Engineer: The target is the putative bacterial oxidoreductase YciK: MVQIPETFSPSQGLLDDKIILVTGATGGFGKAISLACAGHGASVILLARNLRLTEALYDEIENAGYPKPAIYPMNLEGATEHDYQELAKNIDQEFGRLDGLIHCAAMLGTPTPFEHSDTETWYQVHQVNLHAAYLLTRSVISLLKQSKQASLVFITDDKKTAYWDAYTVSKQGVVAMAQLLAAEFEGSSLHVNWVNPGKTRTALQLSAFPAADNNLLPVPADHAKLFLYLMSDELEENGDSFTP

The starting binder is a nanobody: QVQLQESGGGLVQAGGSLRLSCAASGHTSILYAYGWFRQAPGKEREFVGAIRWRNGRTSYADSVKDRFTISRDNAKNTVYLEMNNLKPEDTAVYYCAAAKYLSSDLEDPEEYNYWGQGTQVTVSS

The two are predicted to dock like this:
């Protein structure tokens, strides 16, 4: 596991002219990352399900004077391969390339003893955490290859104690997919890495640990510098697990 | 919200030219794209063309390709439809529409969030 260089100090224009797709854009990590990237010059594509929250985030970015984002409503629970093909076409027609993709969308499901696992929840957790990441990445890989230096980032979690059910299984599948992609693109302009952010104050964390004192945890914005590095031209790493 | 107002319609002889305008007002900064549609009497509303606001890229229905041009004036929040070599079958009410989302299928009228009231174009033979 690696940390970003201690000498990294993001400049105001660090991400100028970069086009970055963020899934789960209205979630804890997605919102913080979208604001940070836009604040450093990126045009962010906000992929999210909740239209009201996505339009509010759009207004926040615009009112801050950052580059105009784009809104892409999408429900990953029900999305098909055709929906991802249309996403890729729409990004191509609007931007012609993609410089970054950050998979922030996640579904916890229901922690439960294995024998009580609900099959429908199991499929939906895999659909959101693993299949959506696979289908989306596959659909835009050619756009990422058209960038001078592209970055593909997965957010991971290694909860391996009892009862995590499809959540941990799907997140370990994401690590395997990221490792295969990093190996395939070694030496190319596409860098593939993943982040284990640790316990962070998010809706998912609150759902998983409602009795814990979550007010002592960092907020997603406290990890923004890590994602700024990962989206920047200063990124040297490929195939690494990052931690704050 | 967003309001759209078309203008510039009228009567023109076949082979002639006409320029339509669509002025946008309100919260126009959220708009992703503008589209032109038309509806002839007794027919369904059909796609004419669209322009993406950020990059100015355009697309057109096959029936008007190479005859119609969509352009924009960012300072006036206005989209134009320049129609050349007009034919009697181009006779219709022309509508301006606007979409908020990158996901919108710009050929599908149901995927546009705002609509103007339309302007009549009549091409005499």
């Amino acid at each position: 596991m690696v940390q970003i260089p201690e000498t990294f100090s993001p400049s105001q224009g660090l991400l100028d002219d970069k086009i970055i797709l963020v899934t789960g854009a209205t979630g804890g990590f997605g919102k913080a990352i979208s604001l940070a990237c836009a604040g450093h010059g990126a045009s962010v594509i906000l992929l999210a399900r909740n239209l009201r929250l996505t339009e509010a985030l759009y207004d926040e970015i615009e009112n801050a004077g950052y580059p105009k984002p784009a809104i892409y409503p999408m429900n990953l629970e029900g999305a098909t391969e055709h929906d991802y093909q249309e996403l890729a076409k729409n990004i191509d027609q609007e931007f012609g390339r993609l410089d970054g993709l950050i998979h922030c969308a996640a579904m916890l499901g229901t922690p439960t003893p294995f024998e009580h696992s609900d099959t429908e929840t199991w499929y939906q957790v895999h659909q959101v955490n693993l299949h959506a990441a696979y289908l989306l990445t596959r659909s835009v890989i050619s756009l990422l290859k058209q960038s001078k230096q592209a970055s593909l980032v997965f957010i991971t979690d290694d909860k391996k104690t009892a009862y995590w059910d499809a959540y941990t299984v799907s997140k370990q599948g994401v690590v395997a997919m990221a490792q295969l992609l990093a190996a395939e693109f070694e030496g190319s302009s596409l860098h593939v890495n993943w982040v284990n952010p640790g316990k962070t104050r998010t809706a998912l964390q609150l759902s998983a640990f409602p009795a814990a004192d979550n007010n002592l945890l960092p907020v997603p914005a406290d990890h923004a510098k890590l994602f700024l590095y990962l989206m920047s031209d200063e990124l040297e790493e490929n195939g690494d697990s990052f931690t704050p | 919200q967003v309001q759209l107002q078309e203008s510039g319609g009228g009567l023109v002889q076949a082979g002639g030219s006409l320029r339509l305008s669509c002025a946008a007002s309100g919260h126009t900064s959220i708009l992703y794209a503008y589209g032109w549609f038309r509806q002839a009497p007794g027919k369904e509303r059909e796609f004419v063309g669209a322009i993406r606001w950020r990059n100015g890229r355009t697309s057109y229905a096959d029936s008007v390709k190479d005859r119609f041009t969509i352009s924009r004036d960012n300072a006036k929040n206005t989209v134009y439809l320049e129609m050349n070599n007009l034919k009697p079958e181009d006779t219709a009410v022309y509508y301006c529409a606007a979409a908020k989302y990158l996901s919108s299928d710009l050929e599908d009228p149901e995927e546009y969030n705002y609509w103007g009231q339309g302007t009549q174009v009549t091409v005499s033979s």

Where does it sit?

Analyst: All structures and binding outcomes here are predictions from a model, not measurements. Numbering is sequential along each chain, with no antibody scheme. CDR3 lies along the target's A70 to P73 strand, CDR2 meets the helix carrying target Q93 and E94, and CDR1 reaches the one carrying target Y58 and E62. Each variant is compared with the incumbent, the best design so far.

Engineer: Binder E110, in CDR3, has no steady target contact. Which direction does predicted affinity move with E110D?

Analyst: Nowhere; it stays about level. The shorter acid finds no partner either, and the loss of binder R57's hydrogen bond to the target Q93 backbone appears to matter little. The starting design remains the incumbent.

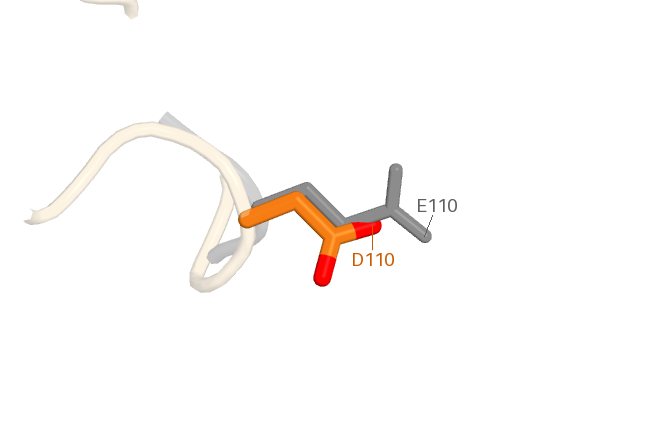
E110D, with no target residue near enough to draw; close-ups show old side chains gray, new ones orange and target residues blue. Each close-up shows one of several predicted models, with close polar atoms joined by dashes; the text follows the consensus of the predictions, so the two can differ.

Engineer: Take S29N, Y32V, R54I and L102W. Binder S29 hydrogen-bonds to target Y58, E62 and K68, and binder Y32 touches target E94. Binder R54 salt-bridges target E94, contacts F95 and bonds to the K68 and P69 backbone. Binder L102 nestles among target I45, A70, Y72, N90 and E94, its backbone paired with I71. What is the expected affinity change?

Analyst: A large decrease, with no reliable placement on the target. Tryptophan may be too bulky for the leucine's niche, but any of the four mutations could contribute.

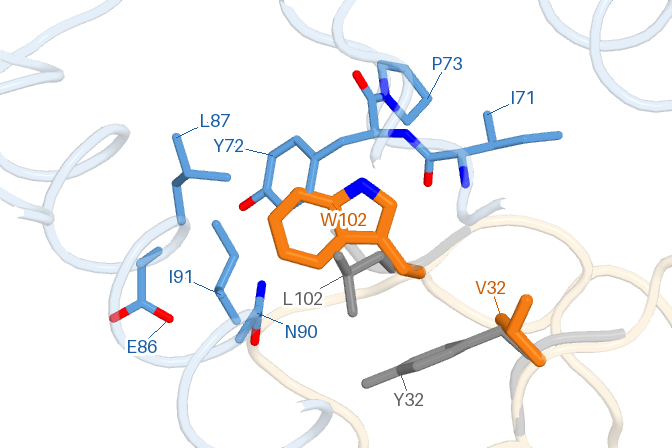
L102W and Y32V on the earlier pose, near target I71, Y72 and N90.

Engineer: In CDR1, H27 hydrogen-bonds to target D59, and I30 rests against target E55, Y58 and I71. Up, down or flat: predicted binding after H27F and I30N?

Analyst: Far down, and the model cannot settle on a pose. Phenylalanine lacks histidine's hydrogen-bonding groups, and asparagine makes a hydrophobic contact polar. Either could be responsible.

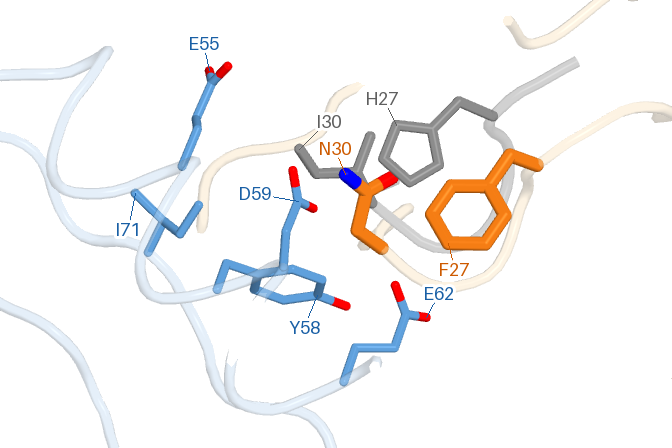
I30N and H27F beside target E55, Y58, D59 and I71.

Engineer: Binder S104, in CDR3, makes no lasting contact. Is S104A predicted to make a weaker binder?

Analyst: No, a stronger one, and it becomes the incumbent. Alanine has no steady partner either, so the contacts do not explain the gain.

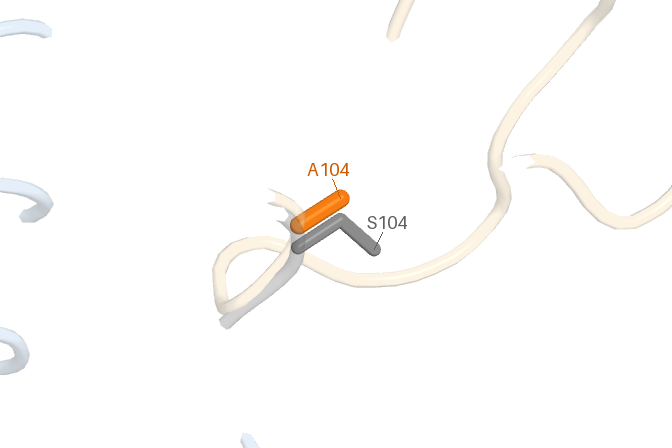
S104A, with no target residue close enough to show.

Engineer: Binder R52, in CDR2, now hydrogen-bonds to target Q93 and salt-bridges E94, while binder L102 fills its niche. With R52F and L102A, is modelled binding tighter or looser?

Analyst: Looser. Binder F52 leans on target Q93 and E94 without the polar bonds. Binder A102 keeps its backbone bonds to target I71 and N90 but packs only against Y72. Both losses plausibly count, despite a new contact between binder R54 and target K68.

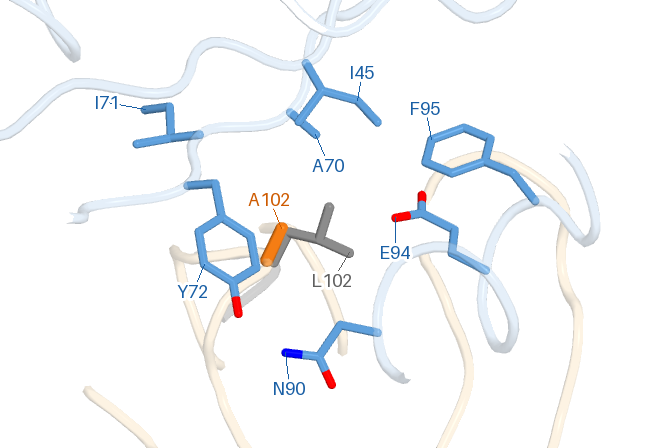
L102A among target I45, A70, I71, Y72, N90 and E94.

Engineer: Consider I30R, R54I, Y101L and S103G. Binder I30 touches target E55 and Y58, and binder R54 retains its original bonds. In CDR3, Y101 lies against target L51, I71 and P73 and hydrogen-bonds to E55, while binder S103 touches target Y72. Does predicted binding survive intact?

Analyst: No, it weakens greatly, leaving no trustworthy pose. All three loops change at once, so the cause is unresolved.

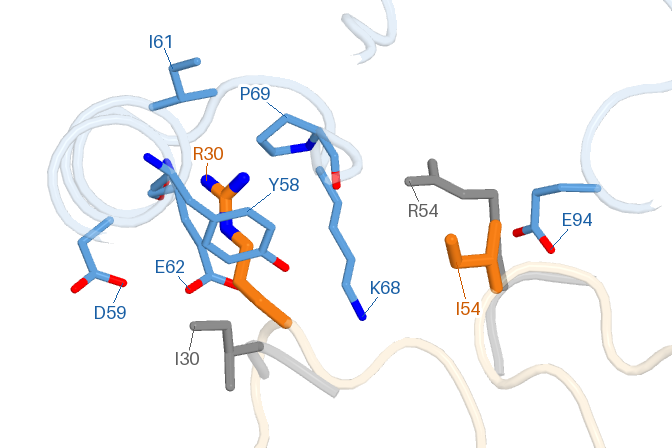
R54I and I30R on the earlier pose, near target Y58, E62, K68 and E94.

Engineer: Binder Y101 and L102 both lie against the target strand around I71. Which way does computed affinity move with Y101L and L102P?

Analyst: Sharply downward, with no convincing pose. Proline lacks the amide hydrogen used in backbone pairing, and leucine lacks tyrosine's hydroxyl for target E55. Both are plausible causes.

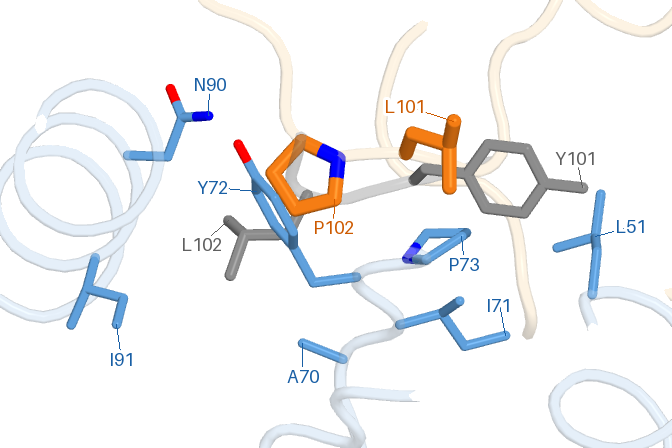
L102P and Y101L beside target L51, I71, Y72 and P73.

Engineer: Binder Y32 touches target E94. In CDR2, N55 and R57 bond to the backbone of target E94 and Q93 respectively, while binder E107 has no steady partner. What change is expected from Y32I, N55R, R57Y and E107S?

Analyst: A large increase, making this the incumbent. Binder R55 bonds to the target D92 backbone and stretches over E94, F95 and G96. Binder Y57 rests on target Q93, binder I32 keeps the E94 contact, and binder S107 stays unengaged.

Elsewhere, binder H27 and R52 gain bonds to target E62 and N90 respectively. Binder I30 leaves target E55, and binder R54 releases the target K68 and P69 backbone. Arginine may suit the helix end, where backbone carbonyls are exposed, but no mutation earns the credit alone.

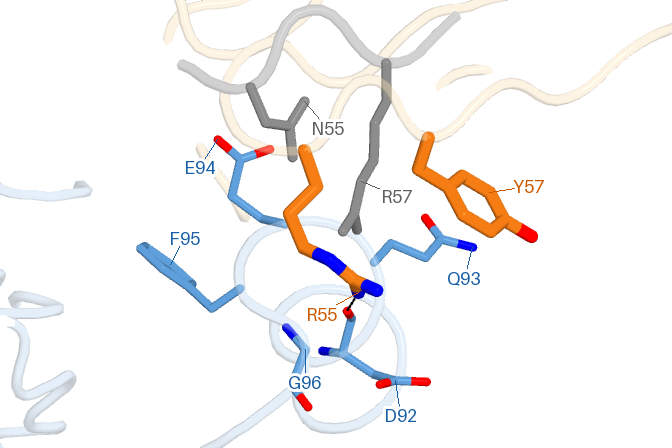
N55R and R57Y along target D92 to G96.

Engineer: Binder R54 now hydrogen-bonds to target S43, packs against E94 and F95, and bonds to E94 through its backbone. Binder S103 touches target Y72. Is predicted binding up, down or flat after R54E and S103N?

Analyst: Up, and both join the incumbent. Binder E54 loses the bond to target S43 but keeps the rest, so positive charge seems dispensable there. Binder N103 touches target Y72 and P73 and bonds to the P73 backbone. Binder R52 gains a salt bridge to target E94, and binder R55 a bond to the target Q93 backbone, though binder L102 loses target A70. The added polar bonds may explain the gain.

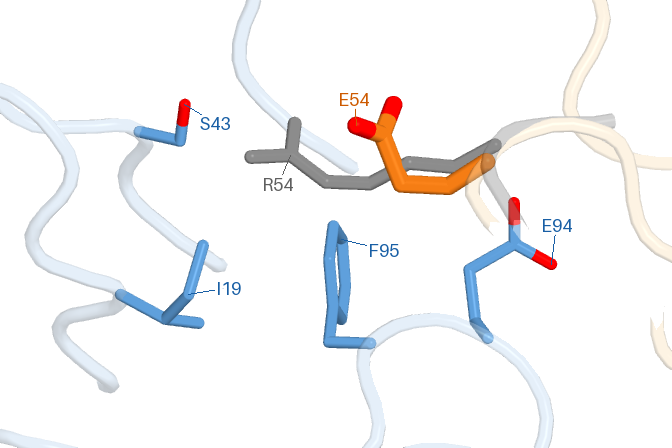
R54E near target S43, E94 and F95.

Engineer: Binder Y101 covers target L51, E55, I71 and P73, hydrogen-bonding to E55. Does Y101D weaken modelled binding?

Analyst: Yes, greatly. Aspartate packs only on target P73 and puts negative charge beside E55. Lost ring packing and repulsion probably both hurt, even though binder L102 regains target A70.

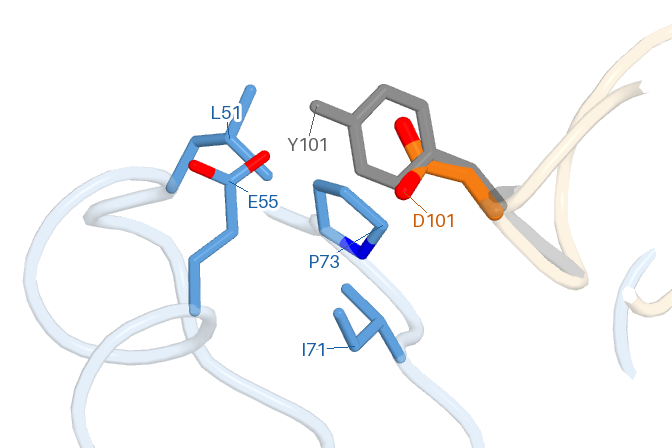
Y101D among target L51, E55, I71 and P73.

Engineer: Binder R52 bonds to target N90, Q93 and E94, and binder N103 to the target P73 backbone. Are R52A and N103D expected to tighten or loosen binding?

Analyst: To loosen it severely, with no dependable pose. Alanine removes the arginine's polar network, and aspartate cannot donate a side-chain hydrogen bond to a carbonyl. Their shares cannot be separated.

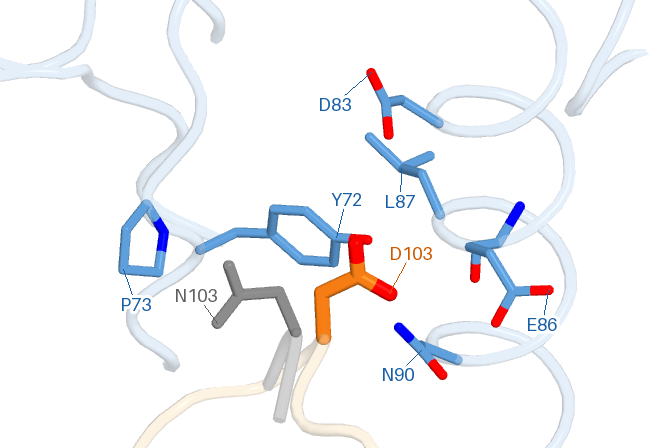
N103D on the earlier pose, near target Y72, P73, D83 and E86.

Engineer: R55N and N103S restore two starting residues. Binder R55 bonds to the target D92 and Q93 backbone, and binder N103 to that of target P73. Does computed binding survive intact?

Analyst: No, it falls steeply and the pose becomes uncertain. The starting design accommodates both residues, so their effect apparently depends on the other mutations now present.

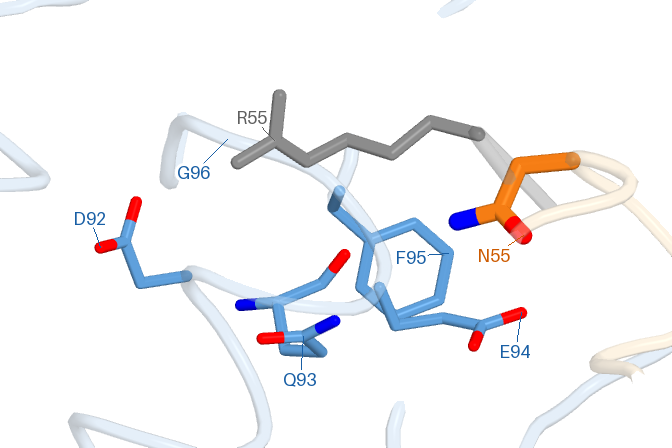
R55N beside target D92 to G96.

Engineer: Besides those backbone bonds, binder R55 lies across target E94, F95 and G96. Where does predicted affinity go with R55Y alone?

Analyst: Downward. Tyrosine covers target Q93 to G96 and makes a backbone-to-backbone bond with E94, but the bonds to D92 and Q93 disappear. Packing apparently cannot replace arginine's hydrogen bonds.

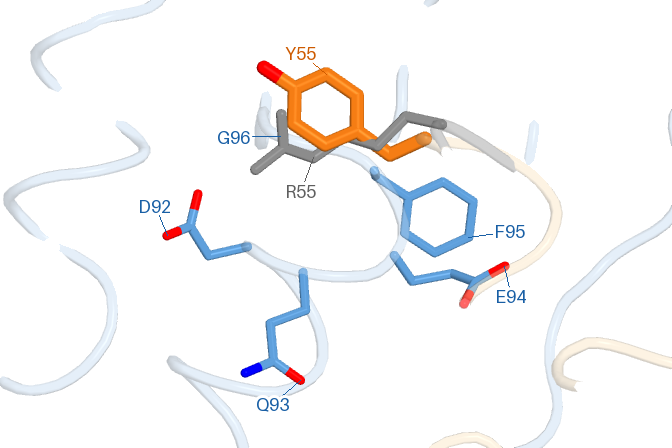
R55Y against target D92 to G96.

Engineer: Binder R52 engages target N90, Q93 and E94, while binder E54 touches target E94 and F95. What is the expected change with R52Q and E54Q?

Analyst: A large decrease. Binder Q52 merely touches target Q93, and binder Q54 keeps target E94 but loses F95. Binder H27's packing on target E62 and binder R55's bond to target Q93 also go. Losing the arginine's network is a likely cause, though it is never changed alone.

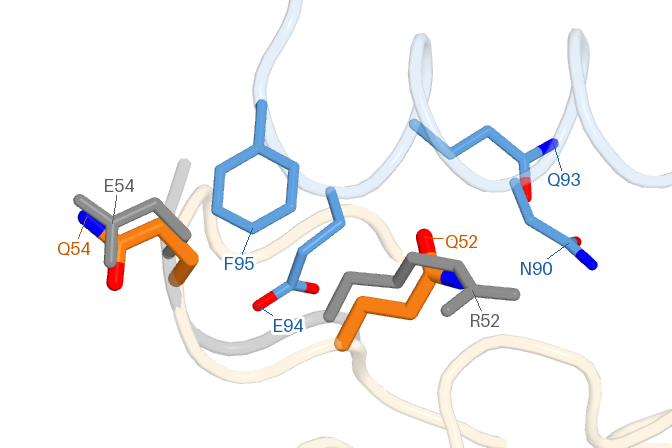
R52Q and E54Q near target N90, Q93, E94 and F95.

Engineer: Binder I30, I32 and Y57 touch target Y58, E94 and Q93 respectively, and binder L102 sits among target I45, Y72, N90 and E94. Up, down or flat: predicted binding after I30V, I32L, Y57F and L102N?

Analyst: Far down, without a credible pose. Three mutations are conservative, so suspicion falls on polar asparagine in the leucine's niche, but that remains an inference.

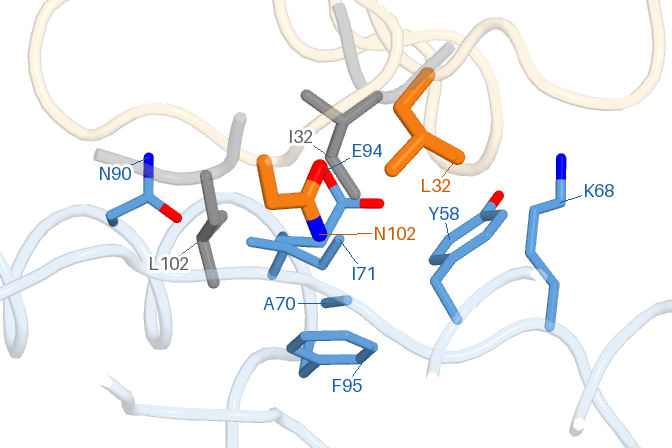
L102N and I32L near target I71, N90, E94 and F95.

Engineer: Which design comes out best, and what does this target want?

Analyst: The one carrying Y32I, R54E, N55R, R57Y, S103N, S104A and E107S, predicted to bind far better than the start, with a confidently modelled interface: QVQLQESGGGLVQAGGSLRLSCAASGHTSILIAYGWFRQAPGKEREFVGAIRWERGYTSYADSVKDRFTISRDNAKNTVYLEMNNLKPEDTAVYYCAAAKYLNADLSDPEEYNYWGQGTQVTVSS

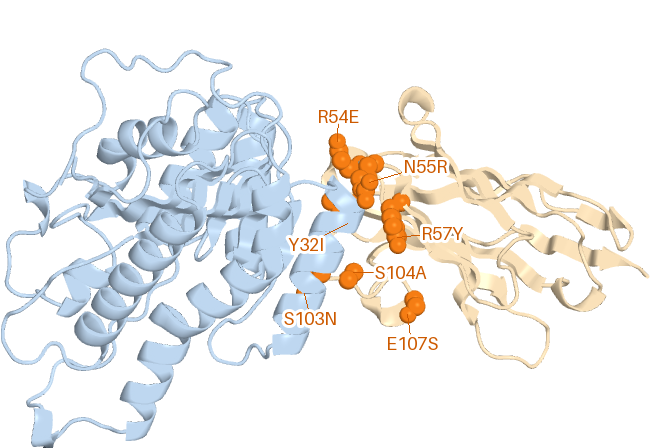
The final complex, target pale blue and binder pale orange, with mutated side chains as orange spheres.

Analyst: In CDR3, the predictions favor Y101, with its ring over target L51, I71 and P73 and its hydroxyl at E55. They favor a medium hydrophobe, L102, whose backbone pairs with target I71, and a hydrogen-bond donor, N103, facing target P73.

In CDR2, they favor R52 for target N90, Q93 and E94, and R55 for the backbone at that helix's end. Binder position 54 accepts an acid. In CDR1, the favored design keeps polar H27 and S29 at target E62, and hydrophobic I30 on target Y58.

The predictions argue against an acid at binder position 101 and tyrosine at 55. Replacing binder R52 or L102 also fares poorly every time, although always alongside other mutations.